The starting design was a 79-residue minibinder modelled against 2-C-methyl-D-erythritol 4-phosphate cytidylyltransferase from Gammaproteobacteria. Its first helix lay across the enzyme and made most of the contacts, with smaller contributions from the following loop and the second helix. All structures and binding effects described here were computed, and none was measured.

Target sequence: MVSSSPALQDFSIIVPAAGVGSRMGADRPKQYLTLGGKTILARTLDKLQQLNPARLVVAISPEDPYFDATLYPDVERVDGGNTRVDSVLAGLERLDLREQDWVMVHDAVRPCVSIADVRRLLEGIADDPIGGLLAVPVMDTLKRVQKGRVRETLDRSELWLAQTPQVFRFGPLVEALQSLPGATDEASAIEAMGHKPHIVLGRSDNLKITVHEDLALAAFILAREGT

Starting design: SNLTPEEREEARQDEIFNLEALRRAAQGRFKTYSEAYADYLANPEKYEPELFERGEEKLALLKEQIEQAEERIAILRAQ

Folding the sequences together gives this model.
Amino acid sequence: MVSSSPALQDFSIIVPAAGVGSRMGADRPKQYLTLGGKTILARTLDKLQQLNPARLVVAISPEDPYFDATLYPDVERVDGGNTRVDSVLAGLERLDLREQDWVMVHDAVRPCVSIADVRRLLEGIADDPIGGLLAVPVMDTLKRVQKGRVRETLDRSELWLAQTPQVFRFGPLVEALQSLPGATDEASAIEAMGHKPHIVLGRSDNLKITVHEDLALAAFILAREGT
Amino acid sequence: SNLTPEEREEARQDEIFNLEALRRAAQGRFKTYSEAYADYLANPEKYEPELFERGEEKLALLKEQIEQAEERIAILRAQ
């Protein structure tokens, strides 16, 4: 029996936050819109600090005028790139960990993630050679569409929506992202290498804030947890 | 025969796993949305009304999903 394996609480976090995401019609990137007096990014960083990571890195546009590093002395800033992959790779370069060390990647605009769910993810992958992610089953009917017409209703019984956090071993994650620069998430890059990430059930209230209407629901969820 | 008894059992257990995950996810969404909807009705100025358009229909659909998943799980566990 192996009794000296690294404890899973030894993990580092990367938050890619260099995107300019203006779909919400604001004069600034969506991670800098406010929820009850703090930016979405600040809410996300505050939540992640509760996990007590070994390190927490945020990848921010080099020309970003919004992030106040003096408010986050324990958060390391790196210059992000033009894509999510470039920004995560910049964080991985800053971390420079051992091949087997755990790295968590989390979206800047998911401030509502449950600490209990993240701990379940970490526990669920503790002995896994690769890692895994939070996800939820597809609950909406899915249609295949061609030329503006429904072709068929898809069988959703085995389909899931990926969320973050996503947690992978450092070495495989670096290799995967270098091999698939167009990856939309870390798991898909790992899959392209032939691995099968572990799924841990998340919750629908781990919402990704993408439209203005999401702000009020996010504020409600955060207030319910904080009070 | 196409599937061994072990493969059929594994497929049945996998279906139960996915249905249990769906049930739990739908229950969580129902809880959060119903609480937010009640807050909207009491404090409508906090929210864009579009978020809660057809709120009662959305809650009813979630409840139906939960019930259908529970029924199918029960069928699968019986055989």
């Amino acid at each position: 029996m192996v009794s000296s394996s690294p404890a899973l609480q030894d993990f580092s976090i990367i938050v890619p936050a260099a995107g300019v995401g203006s779909r919400m019609g604001a004069d600034r990137p969506k991670q800098y819109l406010t929820l009850g007096g703090k930016t979405i990014l600040a809410r996300t960083l505050d939540k992640l600090q509760q996990l007590n990571p070994a390190r927490l890195v945020v990848a921010i546009s080099p020309e970003d005028p919004y992030f106040d590093a003096t408010l986050y002395p324990d958060v390391e800033r790196v210059d992000g790139g033009n894509t999510r992959v470039d920004s995560v790779l910049a964080g991985l370069e800053r971390l420079d960990l051992r091949e087997q060390d755990w790295v968590m990647v989390h979206d800047a605009v998911r401030p509502c993630v449950s600490i209990a769910d993240v701990r379940r993810l970490l526990e669920g992958i503790a002995d896994d050679p690769i890692g895994g992610l939070l996800a939820v089953p597809v609950m909406d009917t899915l249609k295949r569409v061609q030329k503006g017409r429904v072709r068929e209703t898809l069988d959703r019984s085995e389909l899931w929506l990926a969320q973050t956090p996503q947690v992978f071993r450092f070495g495989p994650l670096v290799e995967a992202l270098q091999s698939l620069p167009g990856a939309t998430d870390e798991a898909s890059a790992i899959e392209a290498m032939g691995h099968k990430p572990h799924i841990v059930l998340g919750r629908s209230d781990n919402l990704k804030i993408t439209v203005h209407e999401d702000l009020a629901l996010a504020a409600f969820i955060l207030a319910r947890e904080g009070t | 025969s196409n599937l061994t008894p072990e493969e059929r059992e594994e497929a049945r257990q996998d279906e139960i796993f996915n249905l249990e995950a769906l049930r739990r996810a739908a229950q969580g969404r129902f809880k959060t949305y119903s609480e937010a909807y009640a807050d909207y009705l009491a404090n409508p100025e906090k929210y864009e009304p579009e978020l809660f358009e057809r709120g009662e229909e959305k809650l009813a659909l979630l409840k139906e999903q939960i019930e259908q998943a529970e029924e199918r799980i029960a069928i699968l566990r019986a055989q």

The first helix spanned two patches of the target. On one, built from strands and loops, binder residues Phe17, Asn18, Ala21, Leu22, Arg24, Ala25 and Arg29 covered a surface formed by Pro137, Met139, Trp160, Leu201 and Ser204. On the other, a helical surface, the binder's Glu35, Ala36 and Asp39 gathered around the target's Phe220. Nearby, binder Thr32 hydrogen-bonded to target Asp205 and Arg224. Each variant was made from the best design so far, the current lead, and compared with it.

The first variant, N18Y, was predicted to bind far more weakly than the starting design. Binder Asn18 had formed a hydrogen bond to target Trp160, whereas the tyrosine rested against target Pro137 and Ser157. Binder Ala25 also gained contact with Pro137, and binder Asp14 was no longer near the like-charged target Glu158. These apparent benefits seemed a poor exchange for a well-placed hydrogen bond.

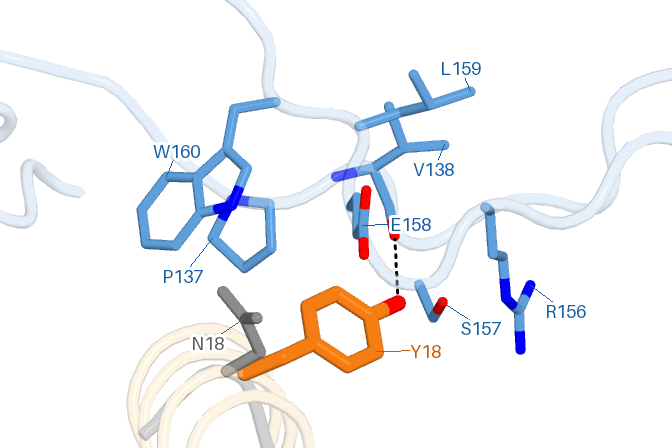
N18Y is shown near target Pro137, Ser157 and Trp160, with the old side chain in gray, the new one in orange and target residues in blue. Here and below, any dashes link polar atoms that lie close in one sampled model; the text counts only contacts that most of the models share.

For the A36K variant, predicted binding deteriorated sharply. Ala36, in the binder's first helix, had touched the ring of target Phe220, but with lysine there the binder could not be placed reliably. A charged group may have been poorly tolerated against this nonpolar surface.

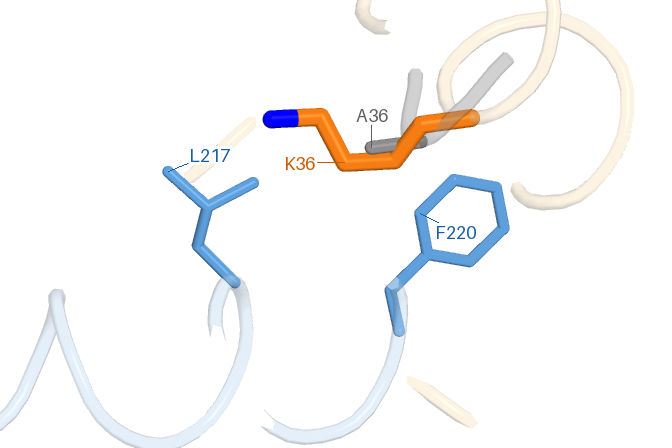
A36K is shown beside target Leu217 and Phe220.

Adding A21G to the binder was expected to make binding weaker. The methyl group of Ala21 had nestled against target Pro137 and Trp160, while glycine only grazed these residues and Leu201. Removing the methyl probably loosened the fit, and glycine's flexibility may also have made the helix less stable.

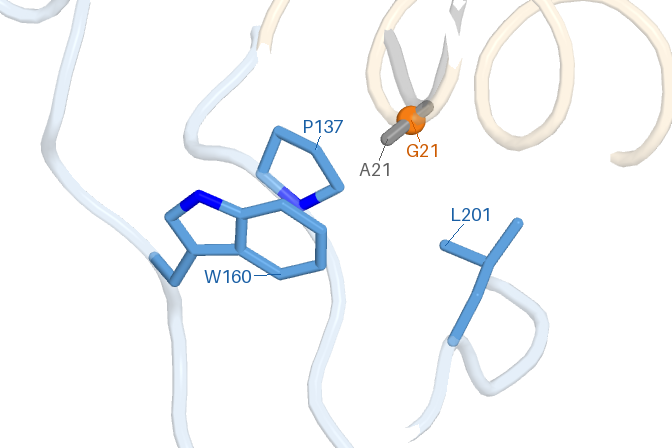
A21G is shown among target Pro137, Trp160 and Leu201.

The N18K mutation severely compromised predicted affinity. Lysine formed a salt bridge with target Glu158 but gave up the hydrogen bond to Trp160, and target Pro137 lost contact with binder Leu22 while gaining it with Ala25. As with tyrosine, a longer side chain found new partners that apparently could not replace the original one.

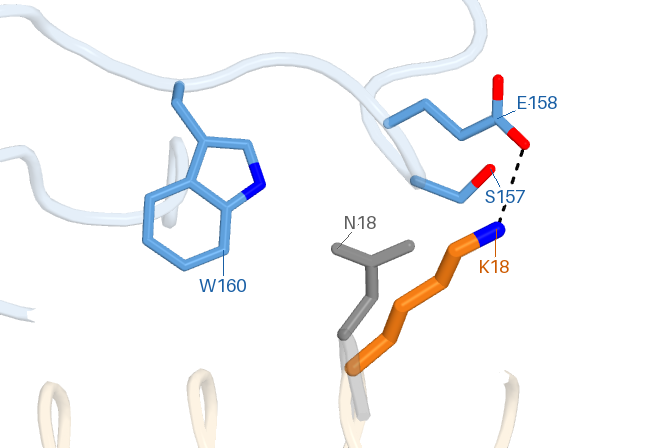
N18K is shown with target Ser157, Glu158 and Trp160.

When A21V was evaluated, the binder was predicted to bind much more weakly than the current lead. No dependable bound structure emerged, so the valine's contacts were unknown. Its branched side chain may have been too wide for the space that alanine occupied against target Pro137 and Trp160.

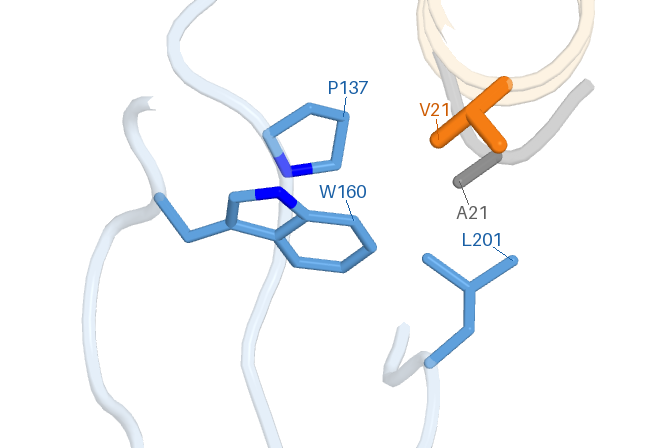
A21V is shown among target Pro137, Trp160 and Leu201.

For the A25K variant, computed binding fell steeply. Ala25, one helical turn beyond Ala21 in the binder, had rested on target Met139. The lysine variant had no clear binding arrangement, which suggested, without demonstrating it, that a long, charged side chain did not fit this close approach.

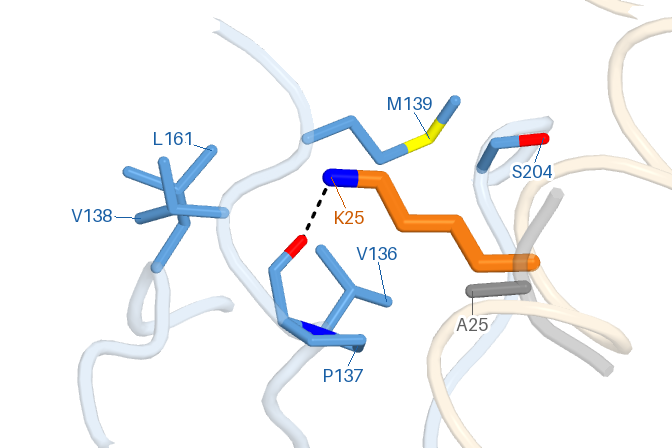
A25K is shown near target Pro137, Met139 and Ser204.

Adding A21E was expected to make binding far weaker. Alanine's contacts with target Pro137 and Trp160 gave way to a complex too uncertain to interpret. Glutamate brought both bulk and charge to a largely nonpolar site, and either could have been responsible.

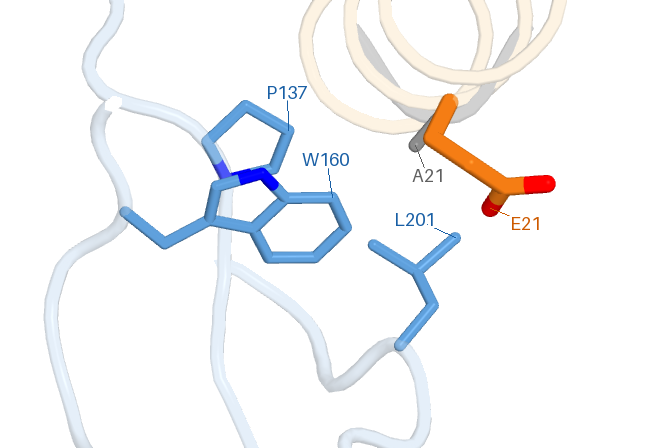
A21E is shown among target Pro137, Trp160 and Leu201.

The R29K mutation boosted predicted affinity, and this variant became the current lead. Arg29, in the binder's first helix, had lain against target Met139 and Ser204 and hydrogen-bonded to the serine. Lysine kept the packing and the positive charge but lost that bond, so the contacts did not explain the gain.

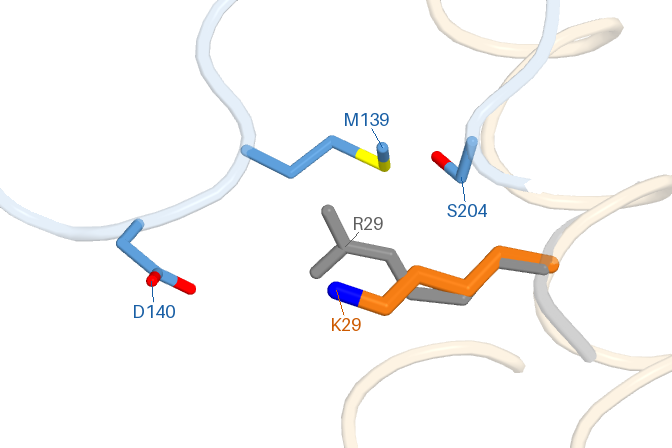
R29K is shown beside target Met139, Asp140 and Ser204.

Evaluated on the R29K background, N18Y gave a binder predicted to bind far more weakly than the current lead. Tyrosine again traded the hydrogen bond with target Trp160 for packing against Pro137 and Ser157. The change three turns along the helix had evidently not relaxed the preference for asparagine.

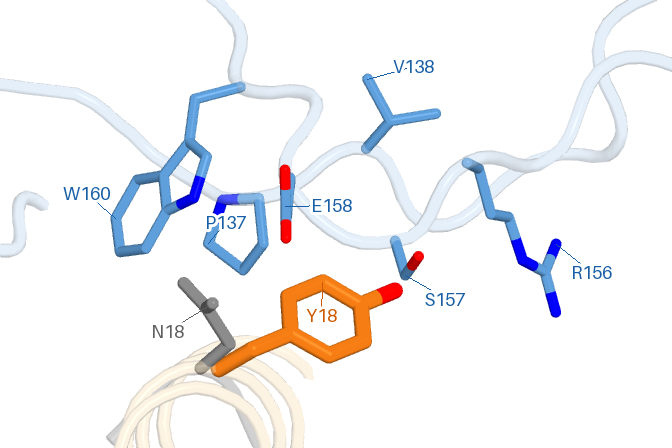
N18Y is shown with target Pro137, Ser157, Glu158 and Trp160.

For the E35Q variant, predicted binding persisted essentially unchanged, and the mutation was not kept. Binder Glu35 had touched target Phe220 and formed a salt bridge with Arg224. Glutamine preserved the packing and hydrogen-bonded to that arginine, while binder Lys31 no longer sat close to its positive charge. A neutral partner for Arg224 thus appeared sufficient, perhaps helped by the reduced repulsion.

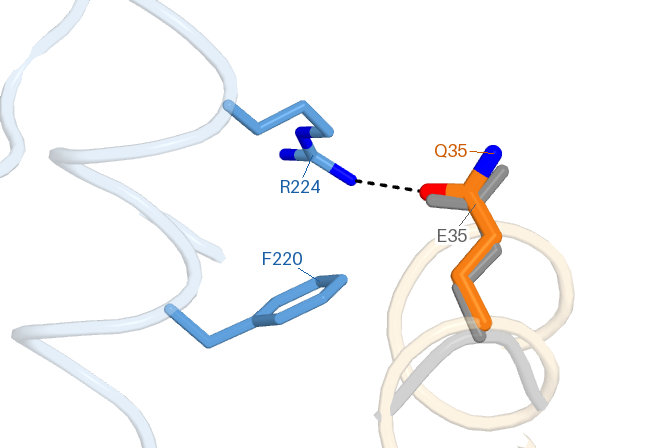
E35Q is shown beside target Phe220 and Arg224.

Adding D39E was expected to weaken binding greatly. Both acids touched target Phe220, but the surrounding interface shifted. Binder Thr32, Tyr47 and Glu48 lost their packing against target Asp205, Ala216 and Glu213, respectively, while binder Leu51 reached Ala216. One extra methylene group may have been enough to alter how the binder sat on the helical patch.

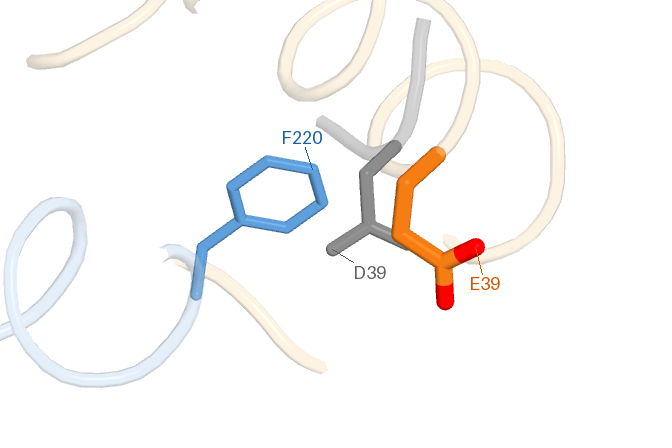
D39E is shown beside target Phe220.

The L62S mutation compromised modelled affinity. Leu62, in the binder's second helix, had only brushed target Met139, and serine made no lasting contact with the target. Elsewhere, binder Ala25 touched Met139, and binder Glu48 exchanged packing on target Glu213 for a hydrogen bond to His212. These shifts offered no clear explanation, although leucine may have supported the binder's own fold better than a small polar residue could.

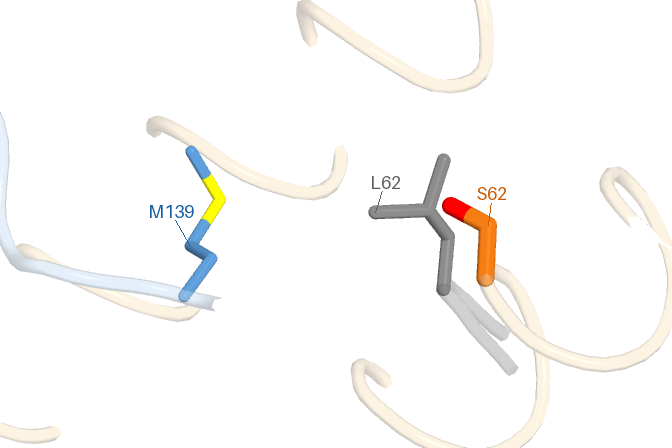
L62S is shown near target Met139.

On evaluation, A36F was predicted to bind more strongly than the current lead, and it was carried forward with R29K. Where alanine had reached only target Phe220, phenylalanine spread across Ala216, Leu217 and Phe220. Binder Leu51 also replaced Glu48 against target Glu213. The ring probably covered nonpolar surface that alanine had left unused. Since the site accepted a large residue, lysine's earlier result was more plausibly a matter of charge than of size.

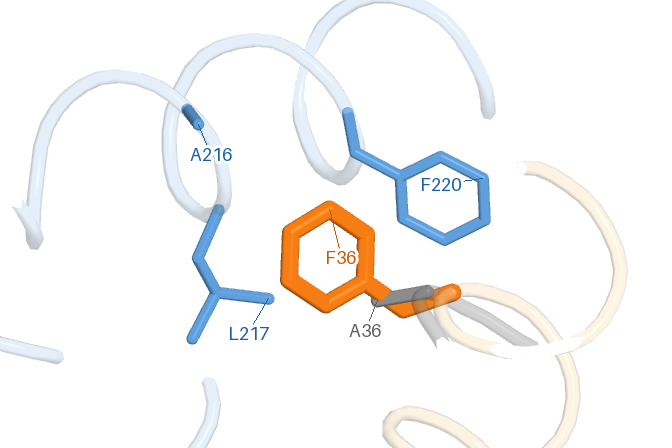
A36F is shown with target Ala216, Leu217 and Phe220.

For the A21E variant of this new lead, predicted binding deteriorated. This time the complex could be interpreted: glutamate lay against target Trp160 and Leu201 and lacked alanine's contact with Pro137. Trp160 also lost both its packing with binder Phe17 and its hydrogen bond to binder Asn18. A larger residue at position 21 thus seemed to pry its neighbours away from the tryptophan.

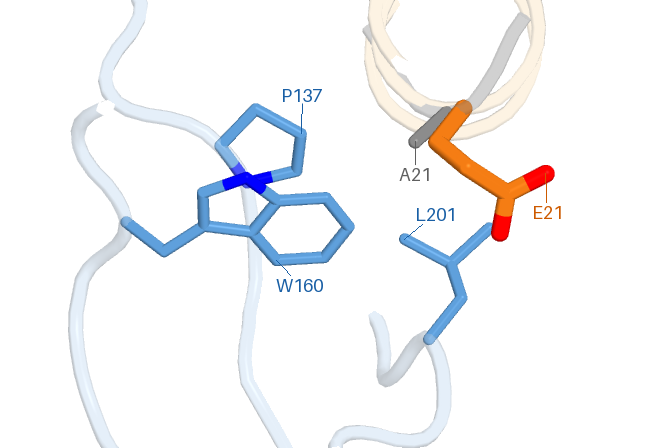
A21E is shown with target Pro137, Trp160 and Leu201.

Introducing F36L was expected to make binding weaker. Leucine still met target Phe220 but fell short of Ala216 and Leu217. Binder Thr32 also lost contact with target Ile221, as did binder Leu51 with target Glu213. Hydrophobic character alone was apparently not enough, and the breadth of an aromatic ring seemed to matter.

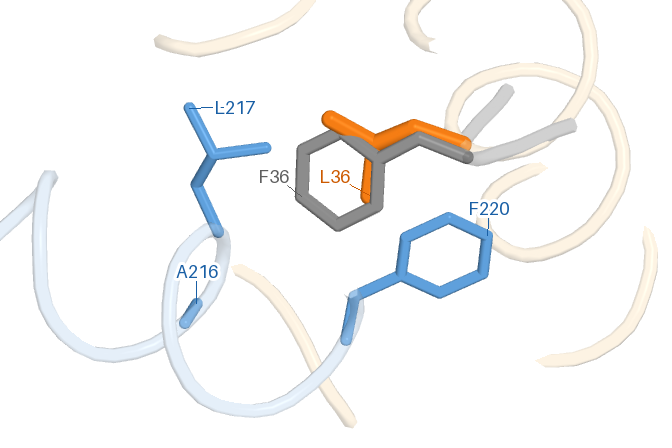
F36L is shown with target Ala216, Leu217 and Phe220.

The Y47M mutation reduced computed affinity. Tyr47, in the loop between the binder's helices, had leaned on target Ala216, whereas methionine found no stable partner on the target. The rigid ring probably held this contact better than a flexible chain could.

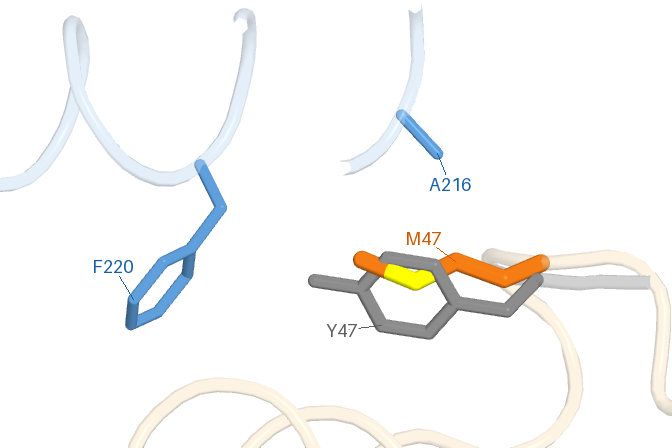
Y47M is shown near target Ala216 and Phe220.

When F36W was evaluated, the binder was predicted to bind about as strongly as the current lead, and phenylalanine was retained. Tryptophan covered the same target residues, Ala216, Leu217 and Phe220. The site appeared to have room for the larger ring but little more to offer it.

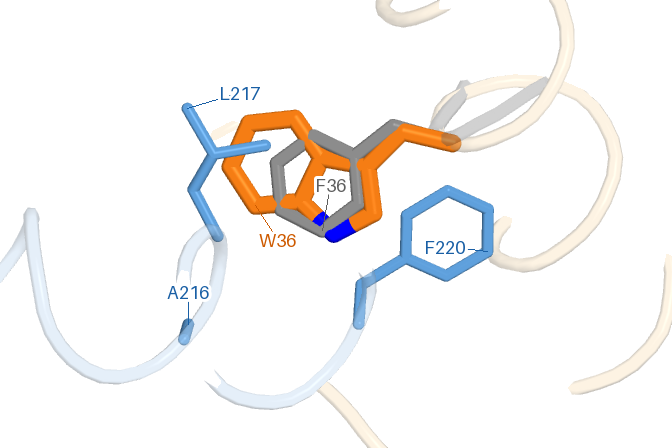
F36W is shown with target Ala216, Leu217 and Phe220.

The best design overall was R29K+A36F. It had a confidently modelled interface and was predicted to bind far more strongly than the starting design.

Final design: SNLTPEEREEARQDEIFNLEALRRAAQGKFKTYSEFYADYLANPEKYEPELFERGEEKLALLKEQIEQAEERIAILRAQ

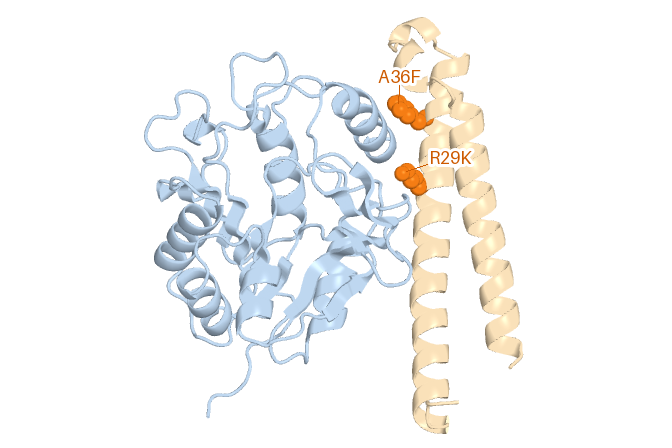
The final complex is shown with the target in pale blue, the binder in pale orange and the side chains changed by R29K+A36F as orange spheres.

Taken together, the predictions favored a binder whose first helix met the two target patches in different ways. Around target Pro137, Met139 and Trp160, they favored a close fit, with binder Asn18 supplying a hydrogen bond and alanine at positions 21 and 25. Tyrosine or lysine at 18, lysine at 25, and both the smaller and larger residues tried at 21 were changes to avoid. At binder position 29, beside target Met139 and Ser204, lysine was preferred to arginine.

On the helical patch of target Ala216, Leu217 and Phe220, the predictions favored a broad aromatic side chain at binder position 36, either phenylalanine or tryptophan, over a smaller or charged one. They also favored keeping the binder's short Asp39, its loop residue Tyr47 and, in the second helix, Leu62. Binder position 35 was more tolerant, accepting either glutamate or glutamine as a polar partner for target Arg224.